Binding this site on a DUF7352 domain-containing protein from Pseudomonadota meant solving two chemical problems at once: covering nonpolar side chains on strands and loops, and finding hydrogen-bond partners for exposed backbone and a histidine. All structures and binding outcomes described here were computed, not measured.

Target sequence: MKTIWKYTLQPDIILEMPAGAEVLSVREQGDEINMWALVDPNAEKEERRFMGFGTGHDVPSAMFKKFIGTAHLQGGSLVFHVFETYL

Starting antibody Fv: VH: EVQLVESGGGLVQPGGSLRLSCAASGFTVSDYPMHWVRQAPGKGLEWVASINPDDGSTYYADSVKGRFTISADTSKNTAYLQMNSLRAEDTAVYYCARDLLDIKKGESYSFDYWGQGTLVTVSS VL: DIQMTQSPSSLSASVGDRVTITCRASQSIWGYLAWYQQKPGKAPKLLIYSIFILQSGVPSRFSGSRSGTDFTLTISSLQPEDFATYYCQQGTVSSYTFGQGTKVEIK

Co-folded model of the target and the binder:
């Protein structure tokens, strides 16, 4: 049986996630940026890396595996584009 | 070539006023947020004021709020810092700085170009 | 509202050493943290912005990283030209805060 877990993100973070977890969305909640994933709680854990980048910033695009979403903090004055990256 | 040149520093008595100028070249001040940062002799960096060219919003450190005013004149491509009610603790080298990004391209809240600074001394 | 506590206040190292300087934020880590180098009598120079992005023209021996609320500047192999004072800085649309600085002296 699968469920949905929430992960609190940081600008460059390695998370332990159940293998095969499907990332669903990323969203601001208060002063945090959170990510939701569909997971099998019984699957073995693996490491996955997520990074956030500001608008107009240089980015290491060769490291990008998948775009996850864009979150807005501080009323939109602080913007992060979140990617899953290689380790 | 981007350059920032501060001027208008000098010796002033407590309670006095002074206006600093920051002449910009190589970019248009209406495209980039502009900042003033000061450094007291032998001390670290302290942010003073910022102006956002999009809407003209201004922001100040608590230590100068109500006494200092940042502004910009697009026709002269120059930013200004009007300093009133000066105190001894305002003695510092004053730098102007440009935000890294054109306001239309993004936001960085980081300063990629700095002037060489102008010294303000507040002394009796 | 973020307080930045920078450490150490000074350090002494040899050419070739790995040097690490830390800034600790008092709260939330979602912000654009920058690192600056300042040599005596000169204006500061931007090294790194947005935590880990190297400014154009800055040597690759400089890098930035983060662990929790600790932001780190690393110089992988210290060079004679790297003696300077280093500042971290974090900003929002309305407020900017510098660390108090770290003086790096070459033995």
């Amino acid at each position: 049986m699968k469920t949905i877990w929430k992960y609190t993100l940081q600008p460059d973070i390695i998370l332990e996630m159940p293998a095969g977890a499907e990332v669903l969305s990323v969203r601001e909640q208060g002063d945090e940026i959170n990510m939701w994933a569909l997971v099998d709680p019984n699957a073995e854990k693996e490491e996955r890396r997520f990074m956030g980048f500001g608008t107009g910033h240089d980015v290491p695009s060769a490291m990008f595996k998948k775009f996850i979403g864009t979150a807005h903090l501080q009323g939109g004055s602080l913007v992060f584009h979140v990617f899953e990256t290689y380790l | 070539e981007v350059q920032l040149v501060e001027s208008g520093g000098g010796l002033v008595q407590p309670g006095g006023s002074l206006r600093l100028s920051c002449a910009a070249s190589g970019f248009t001040v209406s495209d980039y947020p502009m900042h003033w940062v000061r450094q007291a002799p032998g001390k670290g960096l302290e942010w003073v004021a910022s102006i956002n060219p999009d809407d003209g919003s201004t922001y100040y450190a608590d230590s100068v709020k109500g006494r200092f005013t940042i502004s910009a004149d697009t026709s002269k491509n120059t930013a200004y810092l009007q300093m009133n009610s000066l105190r001894a603790e305002d003695t510092a080298v004053y730098y102007c700085a440009r935000d890294l990004l054109d306001i239309k391209k993004g936001e960085s809240y980081s300063f990629d170009y700095w002037g060489q600074g102008t010294l303000v001394t507040v002394s009796s | 509202d973020i307080q930045m506590t920078q450490s150490p206040s000074s350090l002494s190292a040899s050419v070739g050493d790995r040097v690490t300087i830390t800034c600790r934020a008092s709260q939330s880590i979602w912000g654009y943290l920058a690192w600056y180098q300042q040599k005596p009598g000169k204006a500061p120079k931007l090294l790194i912005y947005s935590i880990f992005i190297l400014q154009s023209g800055v040597p690759s021996r400089f890098s930035g990283s983060r662990s929790g609320t600790d932001f780190t500047l690393t110089i992988s192999s210290l060079q004679p030209e790297d003696f300077a004072t280093y500042y971290c800085q974090q900003g929002t649309v309305s407020s900017y805060t510098f660390g108090q600085g770290t003086k790096v002296e070459i033995k």

Residues are numbered sequentially along each chain, not by an antibody scheme. At the start, light-chain Trp30 lay against target Leu9, Gln10, Pro11, Ile33, Leu73 and Phe80, while residues from both antibody chains surrounded target His57. Each design was compared with its parent, the best sequence up to that point.

## Design 1

When heavy-chain Glu107→Phe + light-chain Tyr49→Leu were introduced, predicted binding declined sharply. Glu107, in CDR-H3, had made a backbone hydrogen bond with target His57. Tyr49, in the framework, had rested against that histidine and bonded to the backbone of target Asp58. No reliable binding arrangement emerged, so the loss could not be traced, and the parent stayed.

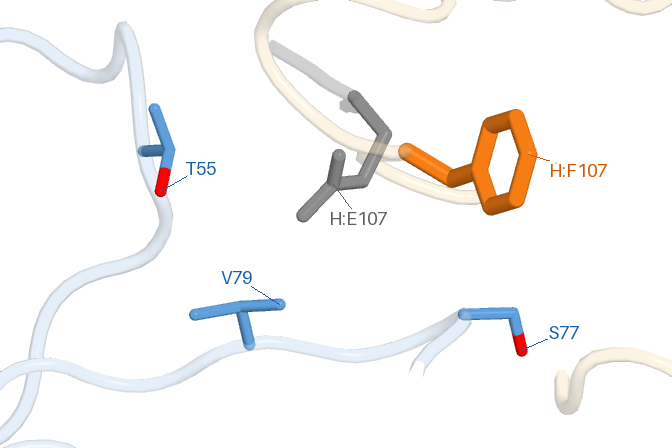
Heavy-chain Glu107→Phe near target Thr55, Ser77 and Val79, with old side chains gray, new ones orange and target residues blue. Throughout, dashed lines are the polar contacts of just the one model drawn; the text counts only contacts that most of the models share.

## Design 2

Once heavy-chain Pro33→Tyr + light-chain Leu33→Pro were in the sequence, predicted affinity was higher. Neither position, in CDR-H1 and CDR-L1 respectively, touched the target consistently before or after, and light-chain Trp30 lost a hydrogen bond to the backbone of target Leu9. The contacts did not explain the gain, though altered loop shape might. Both substitutions were carried forward.

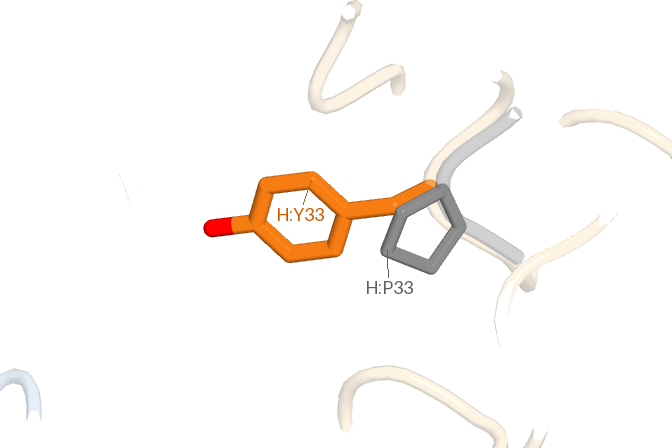
Heavy-chain Pro33→Tyr, with no target residue close enough to draw.

## Design 3

Light-chain Tyr49→Lys + Ser50→Pro seemed, in the prediction, to hurt binding badly. Both old residues had touched target His57, and Ser50, in CDR-L2, had hydrogen-bonded to it. Lysine lacks a ring and proline cannot donate a hydrogen bond, which may explain why the complex could not be modelled with confidence. The parent was retained.

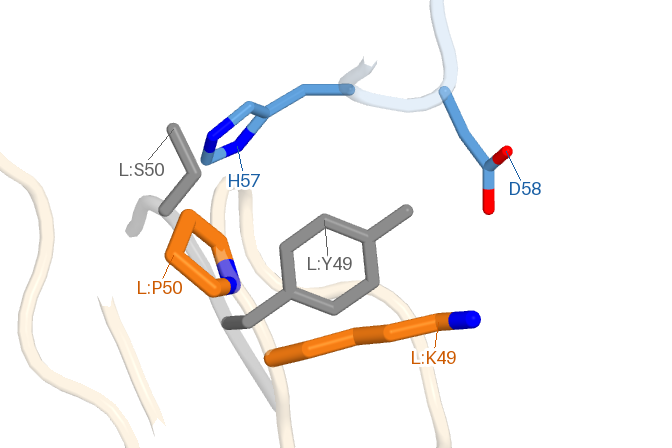
Light-chain Tyr49→Lys + Ser50→Pro beside target His57 and Asp58.

## Design 4

According to the prediction, heavy-chain Leu101→Phe + Ser108→His + light-chain Tyr49→Leu made the binder much worse at holding the target. Phe101 kept leucine's contact with target Gly56 and added His57, Leu49 still touched His57, and His108 lost serine's faint contact there. However, heavy-chain Glu107 traded its bond to His57 for one to target Thr55, and heavy-chain Tyr109 lost its bond to target Ser77. Extra bulk may have displaced CDR-H3. None was kept.

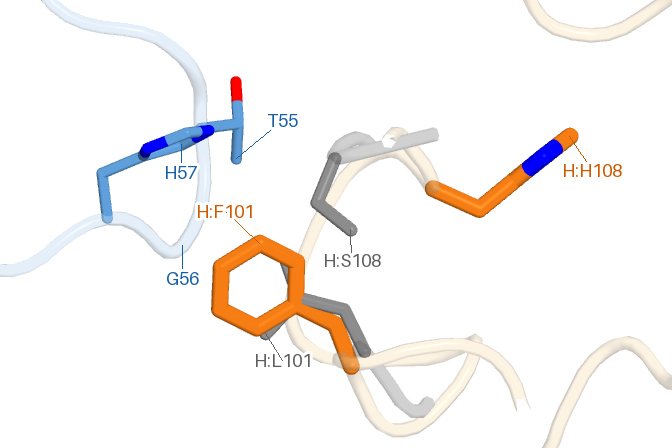
Heavy-chain Leu101→Phe + Ser108→His near target Thr55, Gly56 and His57.

## Design 5

With heavy-chain Tyr109→Gln + light-chain Phe52→Met, the binder was predicted to grip the target far worse. Tyr109, in CDR-H3, had covered target Leu78 and hydrogen-bonded to the Ser77 backbone; the shorter glutamine touched His57 instead. In CDR-L2, Phe52 had lain against target Met51 and Phe53, whereas methionine only grazed Met51. Both patches lost aromatic cover, and the pair was discarded.

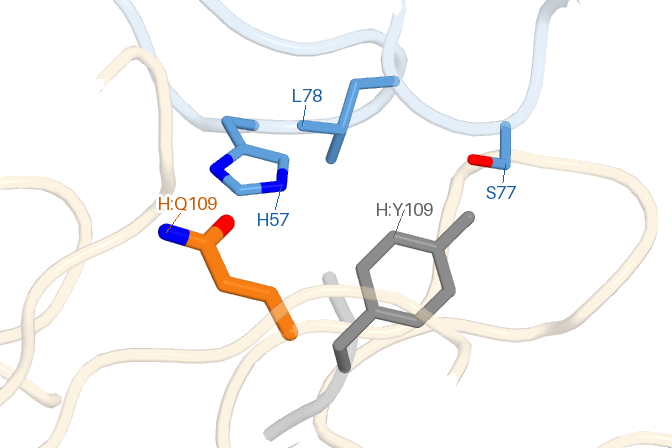
Heavy-chain Tyr109→Gln with target His57, Ser77 and Leu78.

## Design 6

When light-chain Ile29→Ser + Tyr32→Met were introduced into CDR-L1, modelled binding declined. Ser29 gave up isoleucine's packing against target Gln10 and only brushed Pro11. Met32 still reached target His57, Leu78 and Phe80, but lost Gly54 and, having no hydroxyl, the bond to the Val79 backbone. Methionine apparently replaced only the nonpolar part of tyrosine's role. The parent stood.

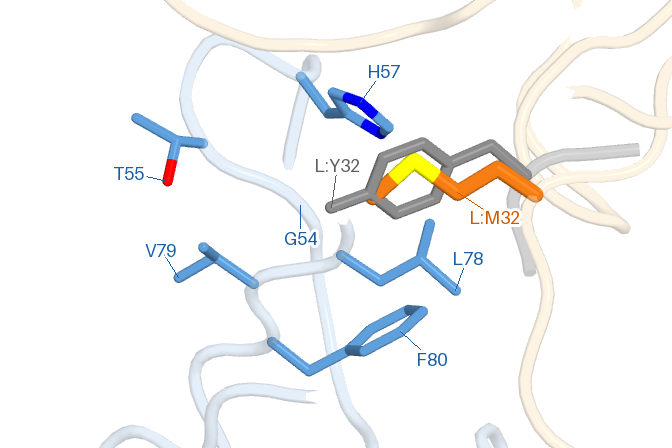
Light-chain Tyr32→Met among target Gly54, Thr55, His57, Leu78, Val79 and Phe80.

## Design 7

Once heavy-chain Tyr109→Ile + light-chain Ile29→Val were in place, computed affinity was lower. Val29 kept the contact with target Gln10 and added Pro11. Ile109 settled against target His57, abandoning Ser77 and Leu78, and heavy-chain Glu107 lost its backbone bond to His57. The missing reach and hydroxyl of tyrosine seemed the likelier cost. Neither substitution was kept.

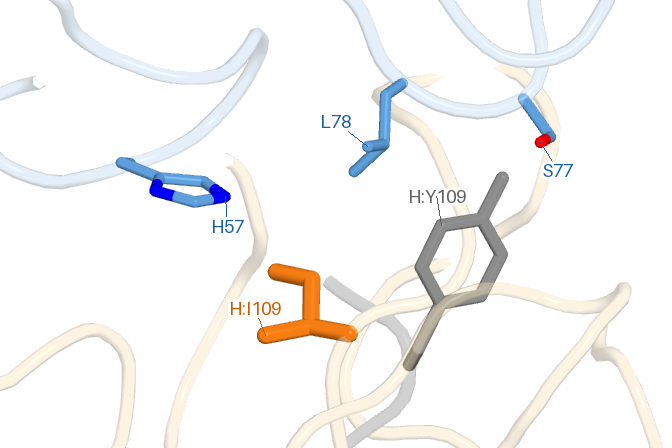
Heavy-chain Tyr109→Ile near target His57, Ser77 and Leu78.

## Design 8

Heavy-chain Glu107→Leu + light-chain Ser28→Thr appeared to hurt predicted binding severely. Ser28, in CDR-L1, had no stable contact, whereas the Glu107 backbone had bonded to target Thr55 and His57. Leucine has the same backbone groups, but a nonpolar side chain may have unsettled the loop presenting them. No dependable complex emerged to confirm this, and the parent remained.

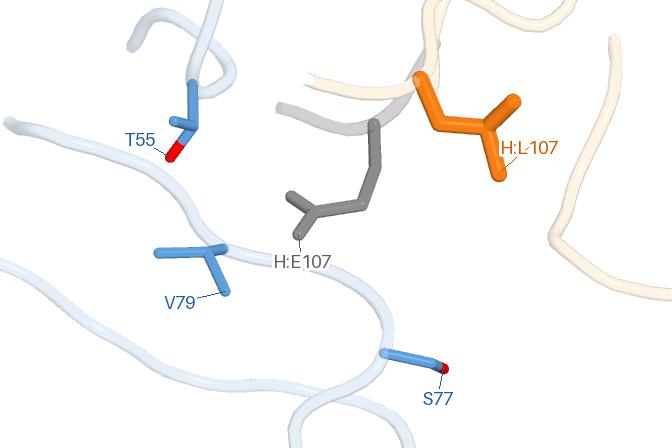
Heavy-chain Glu107→Leu near target Thr55, Ser77 and Val79.

## Design 9

According to the prediction, heavy-chain Tyr109→Ile + light-chain Ser50→Ala left the binder worse at holding the target. Ile109 again exchanged target Ser77 and Leu78 for His57. Ala50, lacking serine's hydroxyl, lost its hydrogen bond to His57, and light-chain Tyr49 and Ile53 also lost contact with that histidine. Its surrounding network appeared to loosen, and the pair was dropped.

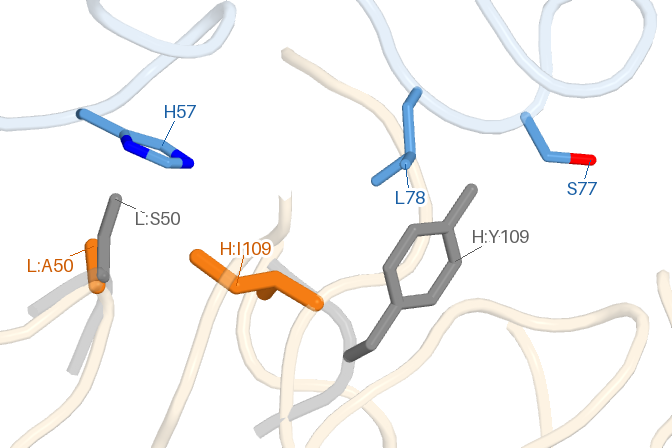
Heavy-chain Tyr109→Ile + light-chain Ser50→Ala with target His57, Ser77 and Leu78.

## Design 10

With heavy-chain Ser108→Leu + light-chain Ser28→Asn, the modelled grip was worse. Leu108 pressed against target His57, which serine had only skimmed, and Asn28 came lightly against target Asp31. Meanwhile light-chain Tyr49, Ile51 and Phe52 lost their contacts with target His57, Pro11 and Phe53, respectively. The larger residue at 108 may have crowded the light chain aside. The parent was unchanged.

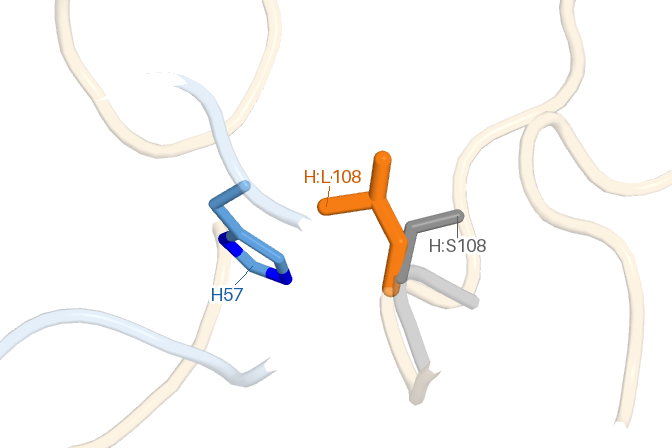
Heavy-chain Ser108→Leu beside target His57.

## Design 11

When heavy-chain Gly106→Glu + Glu107→Trp were introduced, predicted binding fell steeply. Gly106 had sat just within reach of target Thr55, next to the backbone bonds from Glu107 to Thr55 and His57. Losing glycine's flexibility while adding a bulky indole plausibly distorted this stretch of CDR-H3, although the model gave no trustworthy placement. Both were discarded.

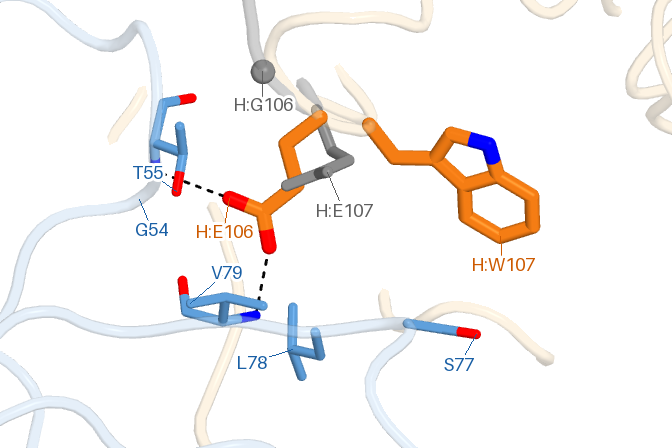
Heavy-chain Gly106→Glu + Glu107→Trp near target Gly54, Thr55, Ser77, Leu78 and Val79.

## Design 12

Once heavy-chain Leu101→Gln + Gly106→Ser + Ser108→Ala were in the sequence, expected affinity was far lower. Leu101 had covered target Gly56, while Gly106 and Ser108 had only grazed target Thr55 and His57. Polar glutamine may have been a poor cover, or serine may have constrained the loop. Without a credible complex the cause stayed open, and the parent was kept.

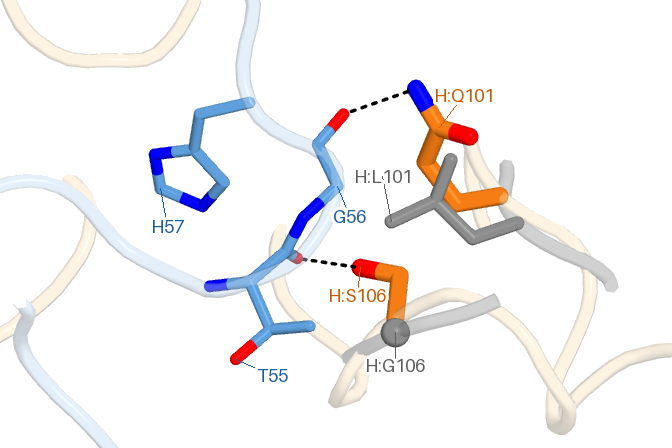
Heavy-chain Leu101→Gln + Gly106→Ser near target Thr55, Gly56 and His57.

## Design 13

Heavy-chain Tyr109→Leu + light-chain Phe52→Leu seemed very damaging to modelled binding. Leu109 made no lasting contact, leaving tyrosine's work at target Ser77 and Leu78 undone. Leu52 lost target Phe53 and only brushed Asp12 and Met51. Light-chain Tyr49 and Ile53 also slipped off target His57. Nonpolar character alone apparently did not replace the two rings, and neither change was kept.

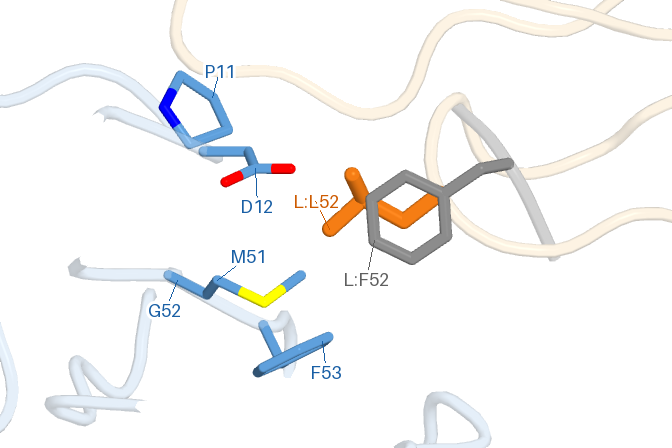
Light-chain Phe52→Leu near target Pro11, Asp12, Met51, Gly52 and Phe53.

## Design 14

According to the prediction, light-chain Ile29→Leu + Phe52→Pro made the binder better at holding the target. Leu29 lay against target Gln10 as isoleucine had. Pro52 gave up target Met51 and Phe53, and light-chain Ile51 lost target Pro11, so contacts did not account for the improvement. Phe52 was evidently dispensable here, pointing toward heavy-chain Tyr109 as the costlier loss in designs 5 and 13. This design became the parent.

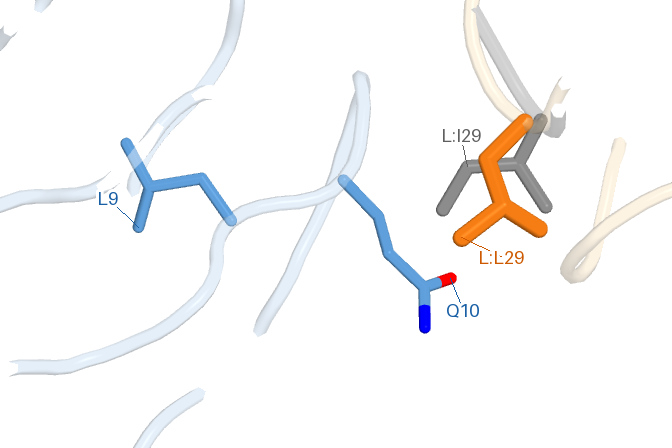
Light-chain Ile29→Leu beside target Leu9 and Gln10.

## Design 15

With light-chain Ile51→Trp + Pro52→Phe + Thr92→Asn, the predicted grip was better. Positions 51 and 52 had been out of steady contact; now Trp51 lay against target Asp12 and Met51, and the restored Phe52 against Phe53 and Pro60. In CDR-L3, Asn92 hydrogen-bonded to target Gln74, which threonine had merely brushed. Broader aromatic cover and the amide pairing probably outweighed a lost bond from light-chain Tyr49 to target Asp58 and looser packing at light-chain Ser50. All three were carried forward, their individual contributions unresolved.

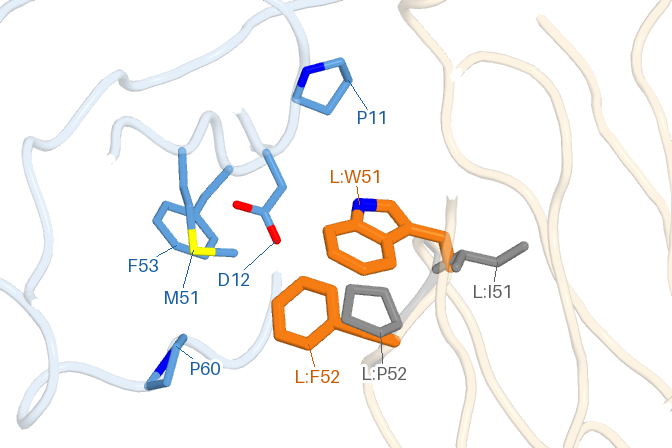
Light-chain Ile51→Trp + Pro52→Phe with target Pro11, Asp12, Met51, Phe53 and Pro60.

## Design 16

When heavy-chain Gly106→Ala + light-chain Tyr49→Pro were introduced, computed binding declined sharply. Ala106 stayed at the fringe, near target Thr55 and Gly56, but Pro49 lost tyrosine's contact with target His57 and its bond to the Asp58 backbone. The binder shifted, and heavy-chain Glu107 and Tyr109 lost their bonds to target His57 and Ser77. Either substitution could have strained the local backbone. The parent stayed.

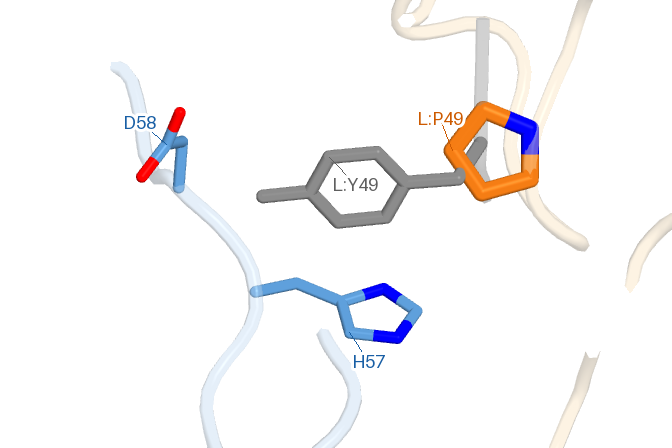
Light-chain Tyr49→Pro beside target His57 and Asp58.

## Design 17

Once light-chain Gly31→Ser + Tyr49→Phe were in place, predicted affinity was much lower. Phe49 still met target His57 but had no hydroxyl for the Asp58 backbone. In CDR-L1, Gly31 had skimmed target Leu78 and Phe80, and serine skimmed only Phe80. Light-chain Phe52 and Ile53 lost target Pro60 and His57, respectively. The missing hydroxyl or crowding at 31 could have been responsible, and both changes were dropped.

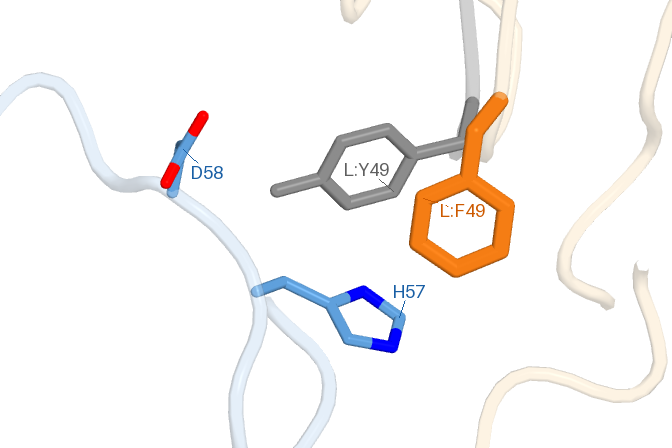
Light-chain Tyr49→Phe beside target His57 and Asp58.

## Design 18

Light-chain Tyr32→Thr + Asn92→Ser seemed to weaken predicted binding greatly. Thr32 touched only target Phe80, losing Gly54, His57, Leu78 and the backbone bond to Val79. Ser92 no longer bonded to target Gln74. Both replacements had hydroxyls but were probably too short to reach those partners, and neither was kept.

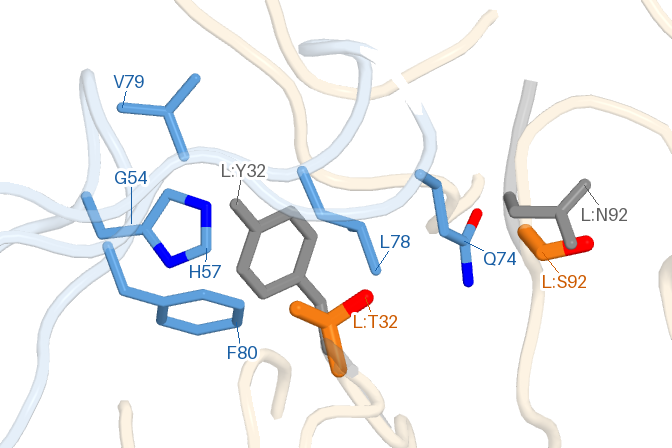
Light-chain Tyr32→Thr + Asn92→Ser with target Gly54, His57, Gln74, Leu78, Val79 and Phe80.

## What the predictions favored

Design 15 was the best overall, with a confidently modelled interface and far better predicted binding than the start. It carried heavy-chain Pro33→Tyr + light-chain Ile29→Leu + Leu33→Pro + Ile51→Trp + Thr92→Asn.

Final sequence: VH: EVQLVESGGGLVQPGGSLRLSCAASGFTVSDYYMHWVRQAPGKGLEWVASINPDDGSTYYADSVKGRFTISADTSKNTAYLQMNSLRAEDTAVYYCARDLLDIKKGESYSFDYWGQGTLVTVSS VL: DIQMTQSPSSLSASVGDRVTITCRASQSLWGYPAWYQQKPGKAPKLLIYSWFILQSGVPSRFSGSRSGTDFTLTISSLQPEDFATYYCQQGNVSSYTFGQGTKVEIK

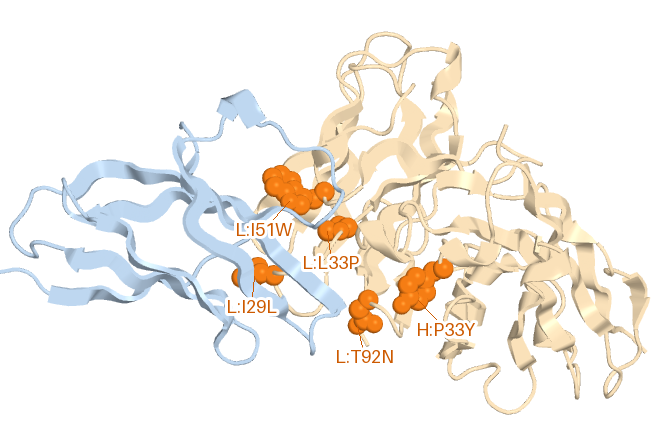
The final complex, with the target pale blue, the binder pale orange and side chains that differ from the start as orange spheres.

Substitutions always came in groups, so preferences at single positions remained inferences. The predictions favored tyrosines that combined packing with a hydrogen bond to target backbone: light-chain Tyr32 to Val79, light-chain Tyr49 to Asp58 and heavy-chain Tyr109 to Ser77. Around target His57, they also favored light-chain Ser50 as a small polar partner and an unchanged CDR-H3, including heavy-chain Leu101, Gly106, Glu107 and Ser108.

Light-chain Trp30, never varied, covered the patch around target Pro11 and Phe80, beside light-chain Gly31. The best design added leucine at light-chain 29, paired aromatics at light-chain 51 and 52, and placed an amide at light-chain 92 facing target Gln74.

The changes to avoid, by these predictions, were replacing any of the three tyrosines, putting a large nonpolar residue at heavy-chain 107, and enlarging heavy-chain 106 or 108. Extra packing against target His57 did not compensate when the contacts around it were lost.